# Shaping a minibinder against a bacterial acyltransferase

The target is a bacterial acyltransferase: MRTSGFLRASILWLDGLQLYILTVTGYVPIHVFRKFVYRSFGVKIGTSSSVHWRTRFYSPQKLIIGRNTIIGNDAMLDARNGIIIGNNVSLSMGVWIWTMQHDPQDPDYGITGGCVRIEDYAWISCRVTILPNVRIGRGAVVAAGAVVTKDVPQFAIVAGVPAVVIGERERNLKYQLDFHKPFQ

The starting minibinder is: DENEELLDRLFPMFQPFQKKAKKVLKEARENGESPKELAKKFAKLEKDFIKELDDNGMFKQKGFGRFLVDFLAFFAKGLAAVLLFIYSQ

Here is the predicted structure of the unmutated complex.
Amino acid sequence: MRTSGFLRASILWLDGLQLYILTVTGYVPIHVFRKFVYRSFGVKIGTSSSVHWRTRFYSPQKLIIGRNTIIGNDAMLDARNGIIIGNNVSLSMGVWIWTMQHDPQDPDYGITGGCVRIEDYAWISCRVTILPNVRIGRGAVVAAGAVVTKDVPQFAIVAGVPAVVIGERERNLKYQLDFHKPFQ
Amino acid sequence: DENEELLDRLFPMFQPFQKKAKKVLKEARENGESPKELAKKFAKLEKDFIKELDDNGMFKQKGFGRFLVDFLAFFAKGLAAVLLFIYSQ
């Protein structure tokens, strides 16, 4: 069945409305209500996980967040090609994850991208940007302000623009994240 | 938190409703069903979802928990209505 111009326009308008509703929800200070709205729009959020205020989403139905995971405030989660975040992952304030971008080498302004995967116990510091098709390995640490363009090995510590390995994290990780602050 | 636990009980009932609605819509497109036929199927899915909520004591929740349950029931009806509107065009 061919898609009509009206049907296509209606889908685009509804996508914009969804984005607006999710964005406004990010300003509501009641965490359980924010999670309720996000889960209603298809975000999968494991037990004891938190999504702090002013976090925004593209394609919430393709976003998976595991258990005991913290999404810091002011995050941007572009799940258009899928985001899978594991258990006991910490994303600090202002983390941006992109799964879609235009290819500057494409003469037709084409789109490229890929899923982002953040494995268990990864610790993503403030204002990190993660580019499409990146896997952050188990227990890896991404230093503040880094731009991650390539996979990060498990337990590696990476930093910089572009991020490079600068060290290794202790492998004996046994903690469970379960931190919630009022109004966040 | 009682409200967080409520969400964890509530959304396993809502997710199958979403999946069934998507499947019903896909089958209607493939079979060329009329909007009226699709509307009847969505109405049944809505009734089944509300019954499941009721059977699990969800409408006996109080305070903010009850608001969440009522809102999700309303949201489910809204989702079905939007899908039907798009299909009818």

All structures and binding effects described here are computed, not measured.

## Helix 3 and the target's aromatic patch

What happens when the binder takes F14Y, F75L and Q89R, where F14 touches target S40, F75 meets target S40 and F41, and Q89 lies against target F6? This mutant is predicted to bind better and becomes the running best. Y14 and R89 keep the old partners, L75 turns to target F36, and binder Q15 gains a hydrogen bond to the backbone of target V43. This comparison alone cannot divide the credit.

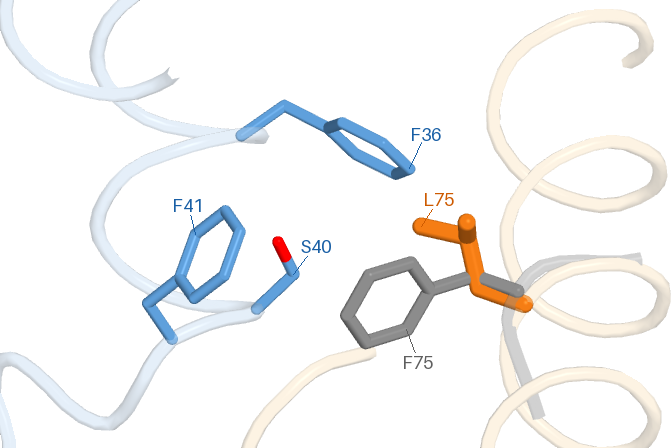
F75L near target F36, S40 and F41, with the old side chain gray, the new one orange and target residues blue. Throughout, dashed lines are the polar contacts of just the one model drawn; a bond that most other predictions lack is treated as absent in the text.

What if F67A trims a ring that grazes target F33, while L75F replaces the leucine on target F36? Predicted binding is worse. A67 makes no lasting contact, F75 returns to target S40 and F41, and binder Q15 loses its hydrogen bond. Either substitution could be responsible.

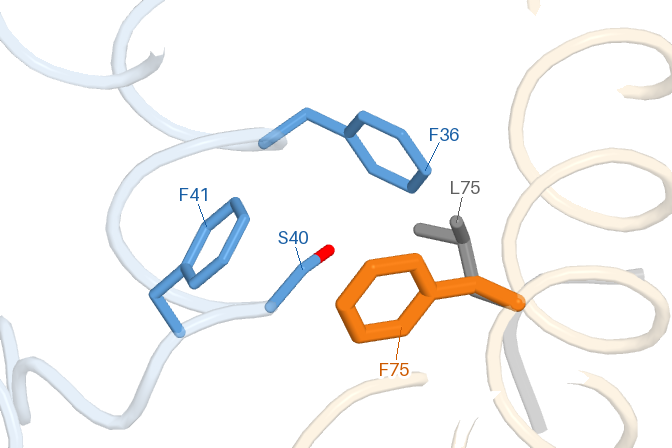
L75F beside target F36, S40 and F41.

Binder L72 also rests on target F36, so how does the shorter side chain of L72V fare? The mutant is predicted to bind worse. V72 still reaches F36, but the binder shifts, gaining contacts through Y14 and F71 while losing the hydrogen bonds from E4 to target H31 and from Q15 to target V43. Those losses may outweigh the gains.

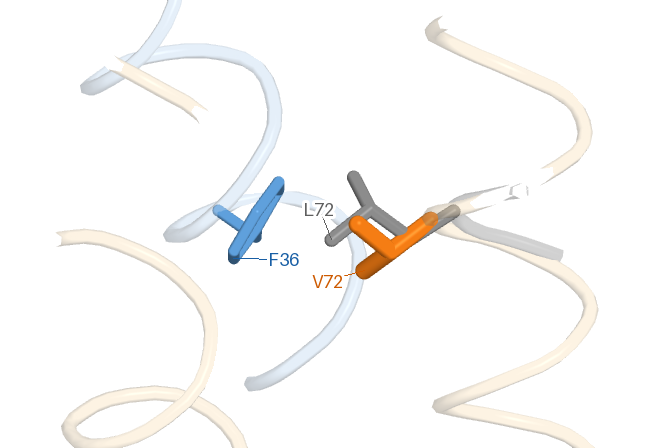
L72V at target F36, with the old binder laid onto the new pose.

And what does L75F do alone, replacing the leucine that touches target F36? Modelled binding is worse. F75 meets target S40 and F41, binder Q15 loses its hydrogen bond, and binder I86 leaves target L7. With leucine at 72, leucine seems the better fit at 75.

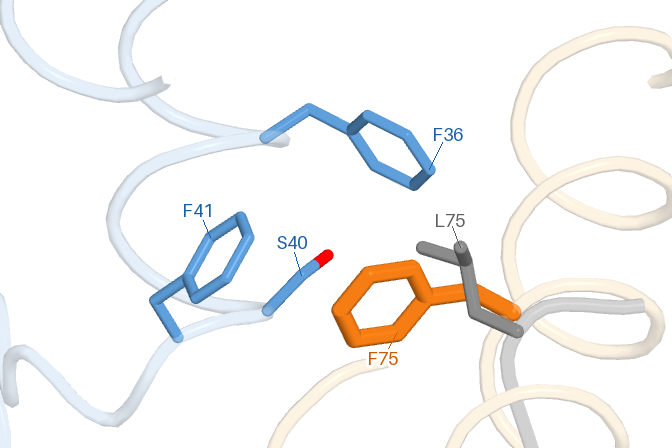
L75F with target F36, S40 and F41.

## Helix 1 and the edges of the interface

Binder L7 nestles among target V32, K35 and F36, while L72 touches target F36 and R89 target F6. What follows from L7S, L72G and R89K? The mutant is predicted to bind far worse, and it cannot be placed reliably on the target. Removing two leucines probably strips nonpolar cover from F36, and glycine may also loosen helix 3.

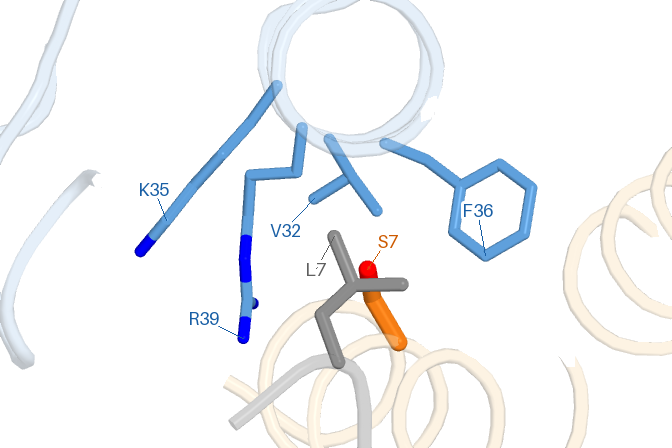
L7S near target V32, K35, F36 and R39.

Binder D8 forms a salt bridge with target R39 and touches T47, F11 lies across target F36, R39 and S40, and F67 brushes target F33. How do D8E, F11Y and F67Y fare? Predicted binding is far worse, with no trustworthy bound arrangement. The added hydroxyls may be costly to bury, or the longer acid may fit poorly, but these effects cannot be separated.

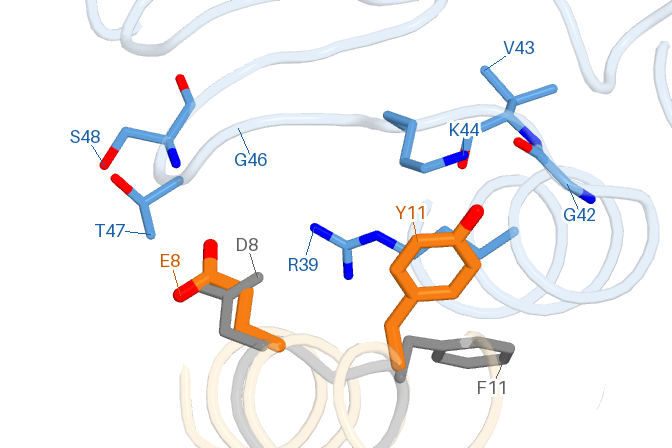
F11Y and D8E laid onto the earlier design's pose, with target R39, G42, V43, K44, G46, T47 and S48.

What about F64I with L75F, changing residues that contact target F33 and F36, respectively? This pair is predicted to bind worse, and its placement is too uncertain to read contacts from. L75F is unfavorable alone in this background, so F64I need not be to blame.

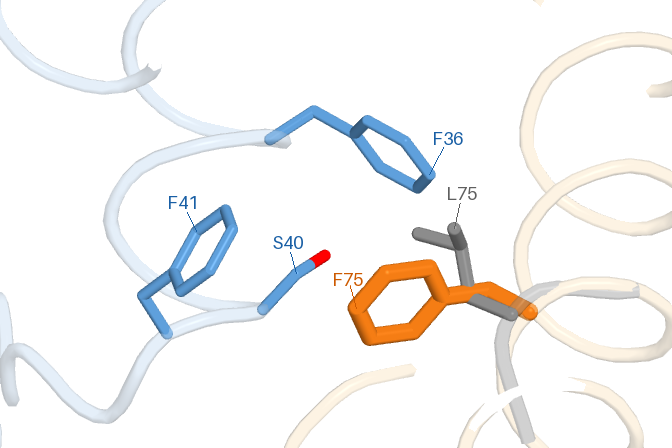
L75F alongside target F36, S40 and F41.

What if L7E puts an acid among target V32, K35 and F36, while K62S alters a loop residue with no stable target contact? Predicted binding is about the same, and the running best stays. E7 keeps those neighbors and forms salt bridges with target K35 and R39, while binder Y14, Q15 and L68 lose contacts. The new charge pairs may offset those losses.

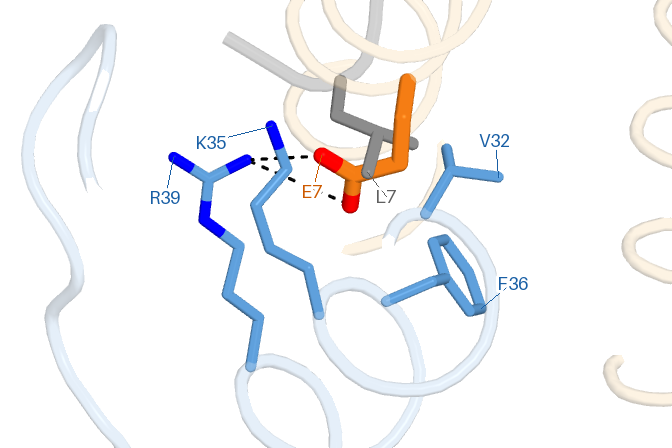
L7E among target V32, K35, F36 and R39.

Binder E4 hydrogen-bonds to target H31, touches V32 and pairs with the charge of K35; binder R29 skims target L7, and R89 meets target F6. Where do E4Q, R29Y and R89L lead? The mutant is predicted to bind far worse, with no dependable placement. Losing the salt bridge is one plausible cause, though the other substitutions may contribute.

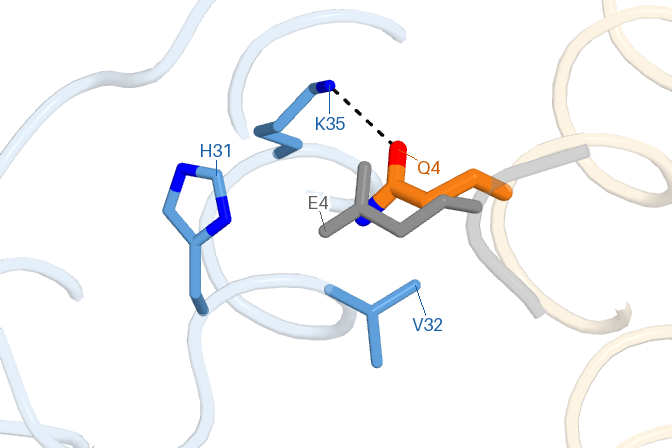
E4Q near target H31, V32 and K35.

## Along helix 3

Binder L72 and L75 both lean on target F36. What happens when L72V and L75F come together? This mutant is predicted to bind far better and becomes the running best, although each substitution is unfavorable alone. V72 stays on F36, while F75 now spans target F36, V37 and S40. Binder Y14 gains target F36, F71 gains target V37, and L68 moves to target F33, though Q15 loses its hydrogen bond.

Positions 72 and 75 lie about one helical turn apart, so the smaller valine probably lets the larger ring settle against F36. Neighbors on a helix face are worth testing as a pair.

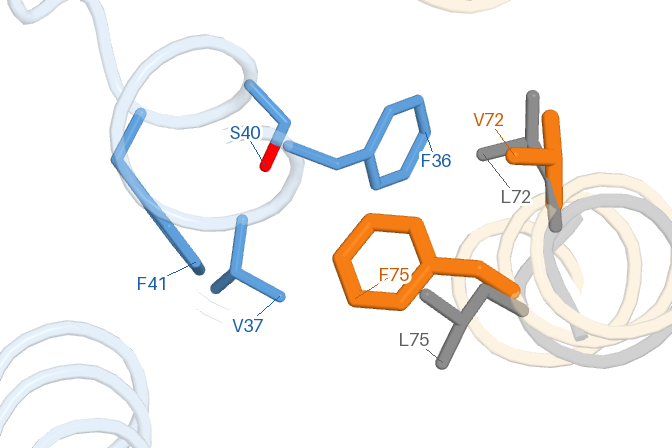
L75F and L72V with target F36, V37, S40 and F41, the old binder laid onto the new pose.

Does R89Q matter, now that the binder's last residue only grazes target F6? Predicted binding is essentially unchanged, so R89 stays. Q89 has no persistent partner, suggesting that this end contributes little.

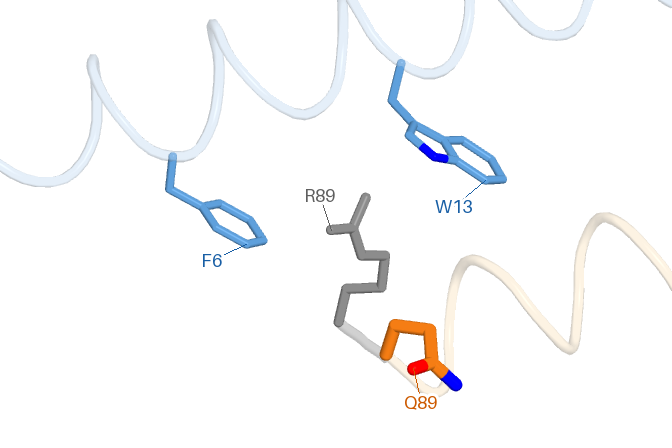
R89Q near target F6 and W13.

Binder F64 now sits against target I30, V32 and F33. What does F64I do here? The mutant is predicted to bind better and becomes the running best. I64 only brushes F33, and binder F75 loses target V37, so the contacts do not explain the gain.

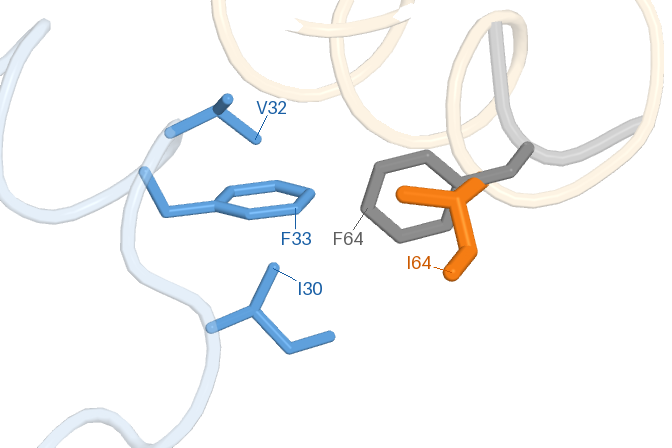
F64I beside target I30, V32 and F33.

## Both helices around target F36

Binder F11 covers target F36, R39 and S40, F67 touches target F33, and L79 has no regular target partner. What comes of F11Q, F67A and L79F? Modelled binding holds about level, and the substitutions are not kept. Q11 still touches F36 and R39 and hydrogen-bonds to S40 and the F36 backbone. A67 just reaches F33, and F79 stays unengaged. The new hydrogen bonds may compensate for lost aromatic contact.

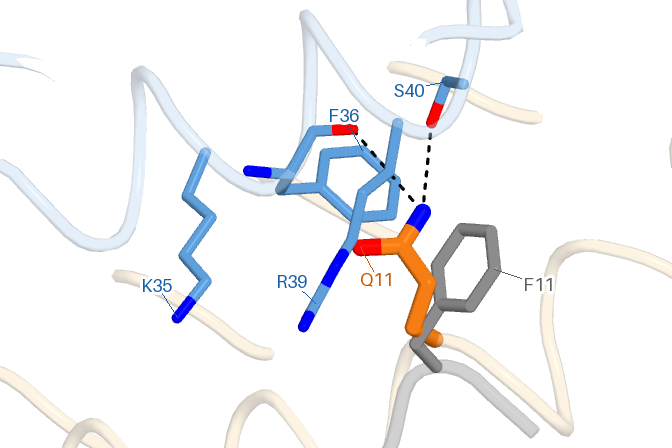
F11Q with target K35, F36, R39 and S40.

How do E4Q and Y14F fare, given that E4 bonds with target H31 and K35 and touches V32 and H180, while Y14 rests on target F36? The mutant is predicted to bind worse. Q4 hydrogen-bonds to K35 but loses the salt bridge and the bond to H31, whereas F14 keeps target F36 and adds S40. The missing charge seems the likelier cause, though it is not tested alone.

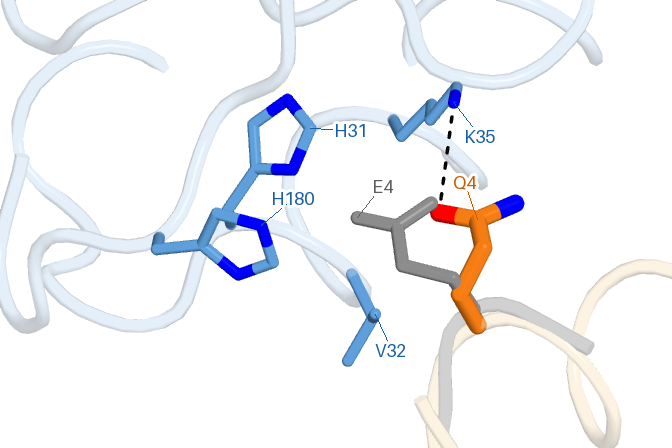
E4Q with target H31, V32, K35 and H180.

Binder F71 spans target F33, F36 and V37, and V72 touches F36. What if F71V and V72I shrink one and enlarge the other? Predicted binding is far worse. I72 keeps F36, but V71 reaches only F33, and binder F67 and L68 lose their hold on F33. Valine probably cannot fill the space left by the ring, although crowding at 72 may also count.

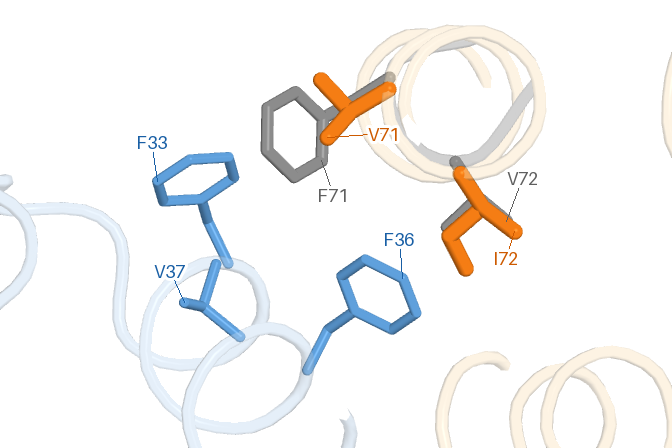
F71V and V72I against target F33, F36 and V37.

## What this target wants

The best design overall carries F14Y, F64I, L72V and Q89R, and is predicted to bind far better than the start: DENEELLDRLFPMYQPFQKKAKKVLKEARENGESPKELAKKFAKLEKDFIKELDDNGMFKQKGIGRFLVDFVAFFAKGLAAVLLFIYSR

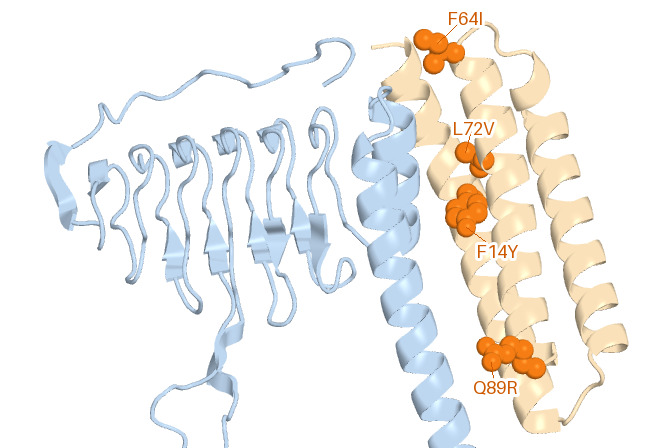
The final complex, with the target pale blue, the binder pale orange and side chains that differ from the start as orange spheres.

The predictions favor a nonpolar binder face over target V32, F33, F36 and V37, built from L7, F11 and Y14 on helix 1 and F67, L68, F71, V72 and F75 on helix 3. Sizes appear to work together: the preferred arrangement has large rings at 71 and 75 with a small valine at 72, and in that setting isoleucine beats phenylalanine at 64.

Beside this patch, the predictions favor binder acids at 4 and 8 facing target K35 and R39. Polar residues at binder 7 and 11 appear tolerable when they find salt bridges or hydrogen bonds. The combinations to avoid are those that neutralize binder E4, cut back L7 and L72 together, pair F11Y with D8E and F67Y, shrink F71 while enlarging V72, or leave F75 beside a leucine at 72.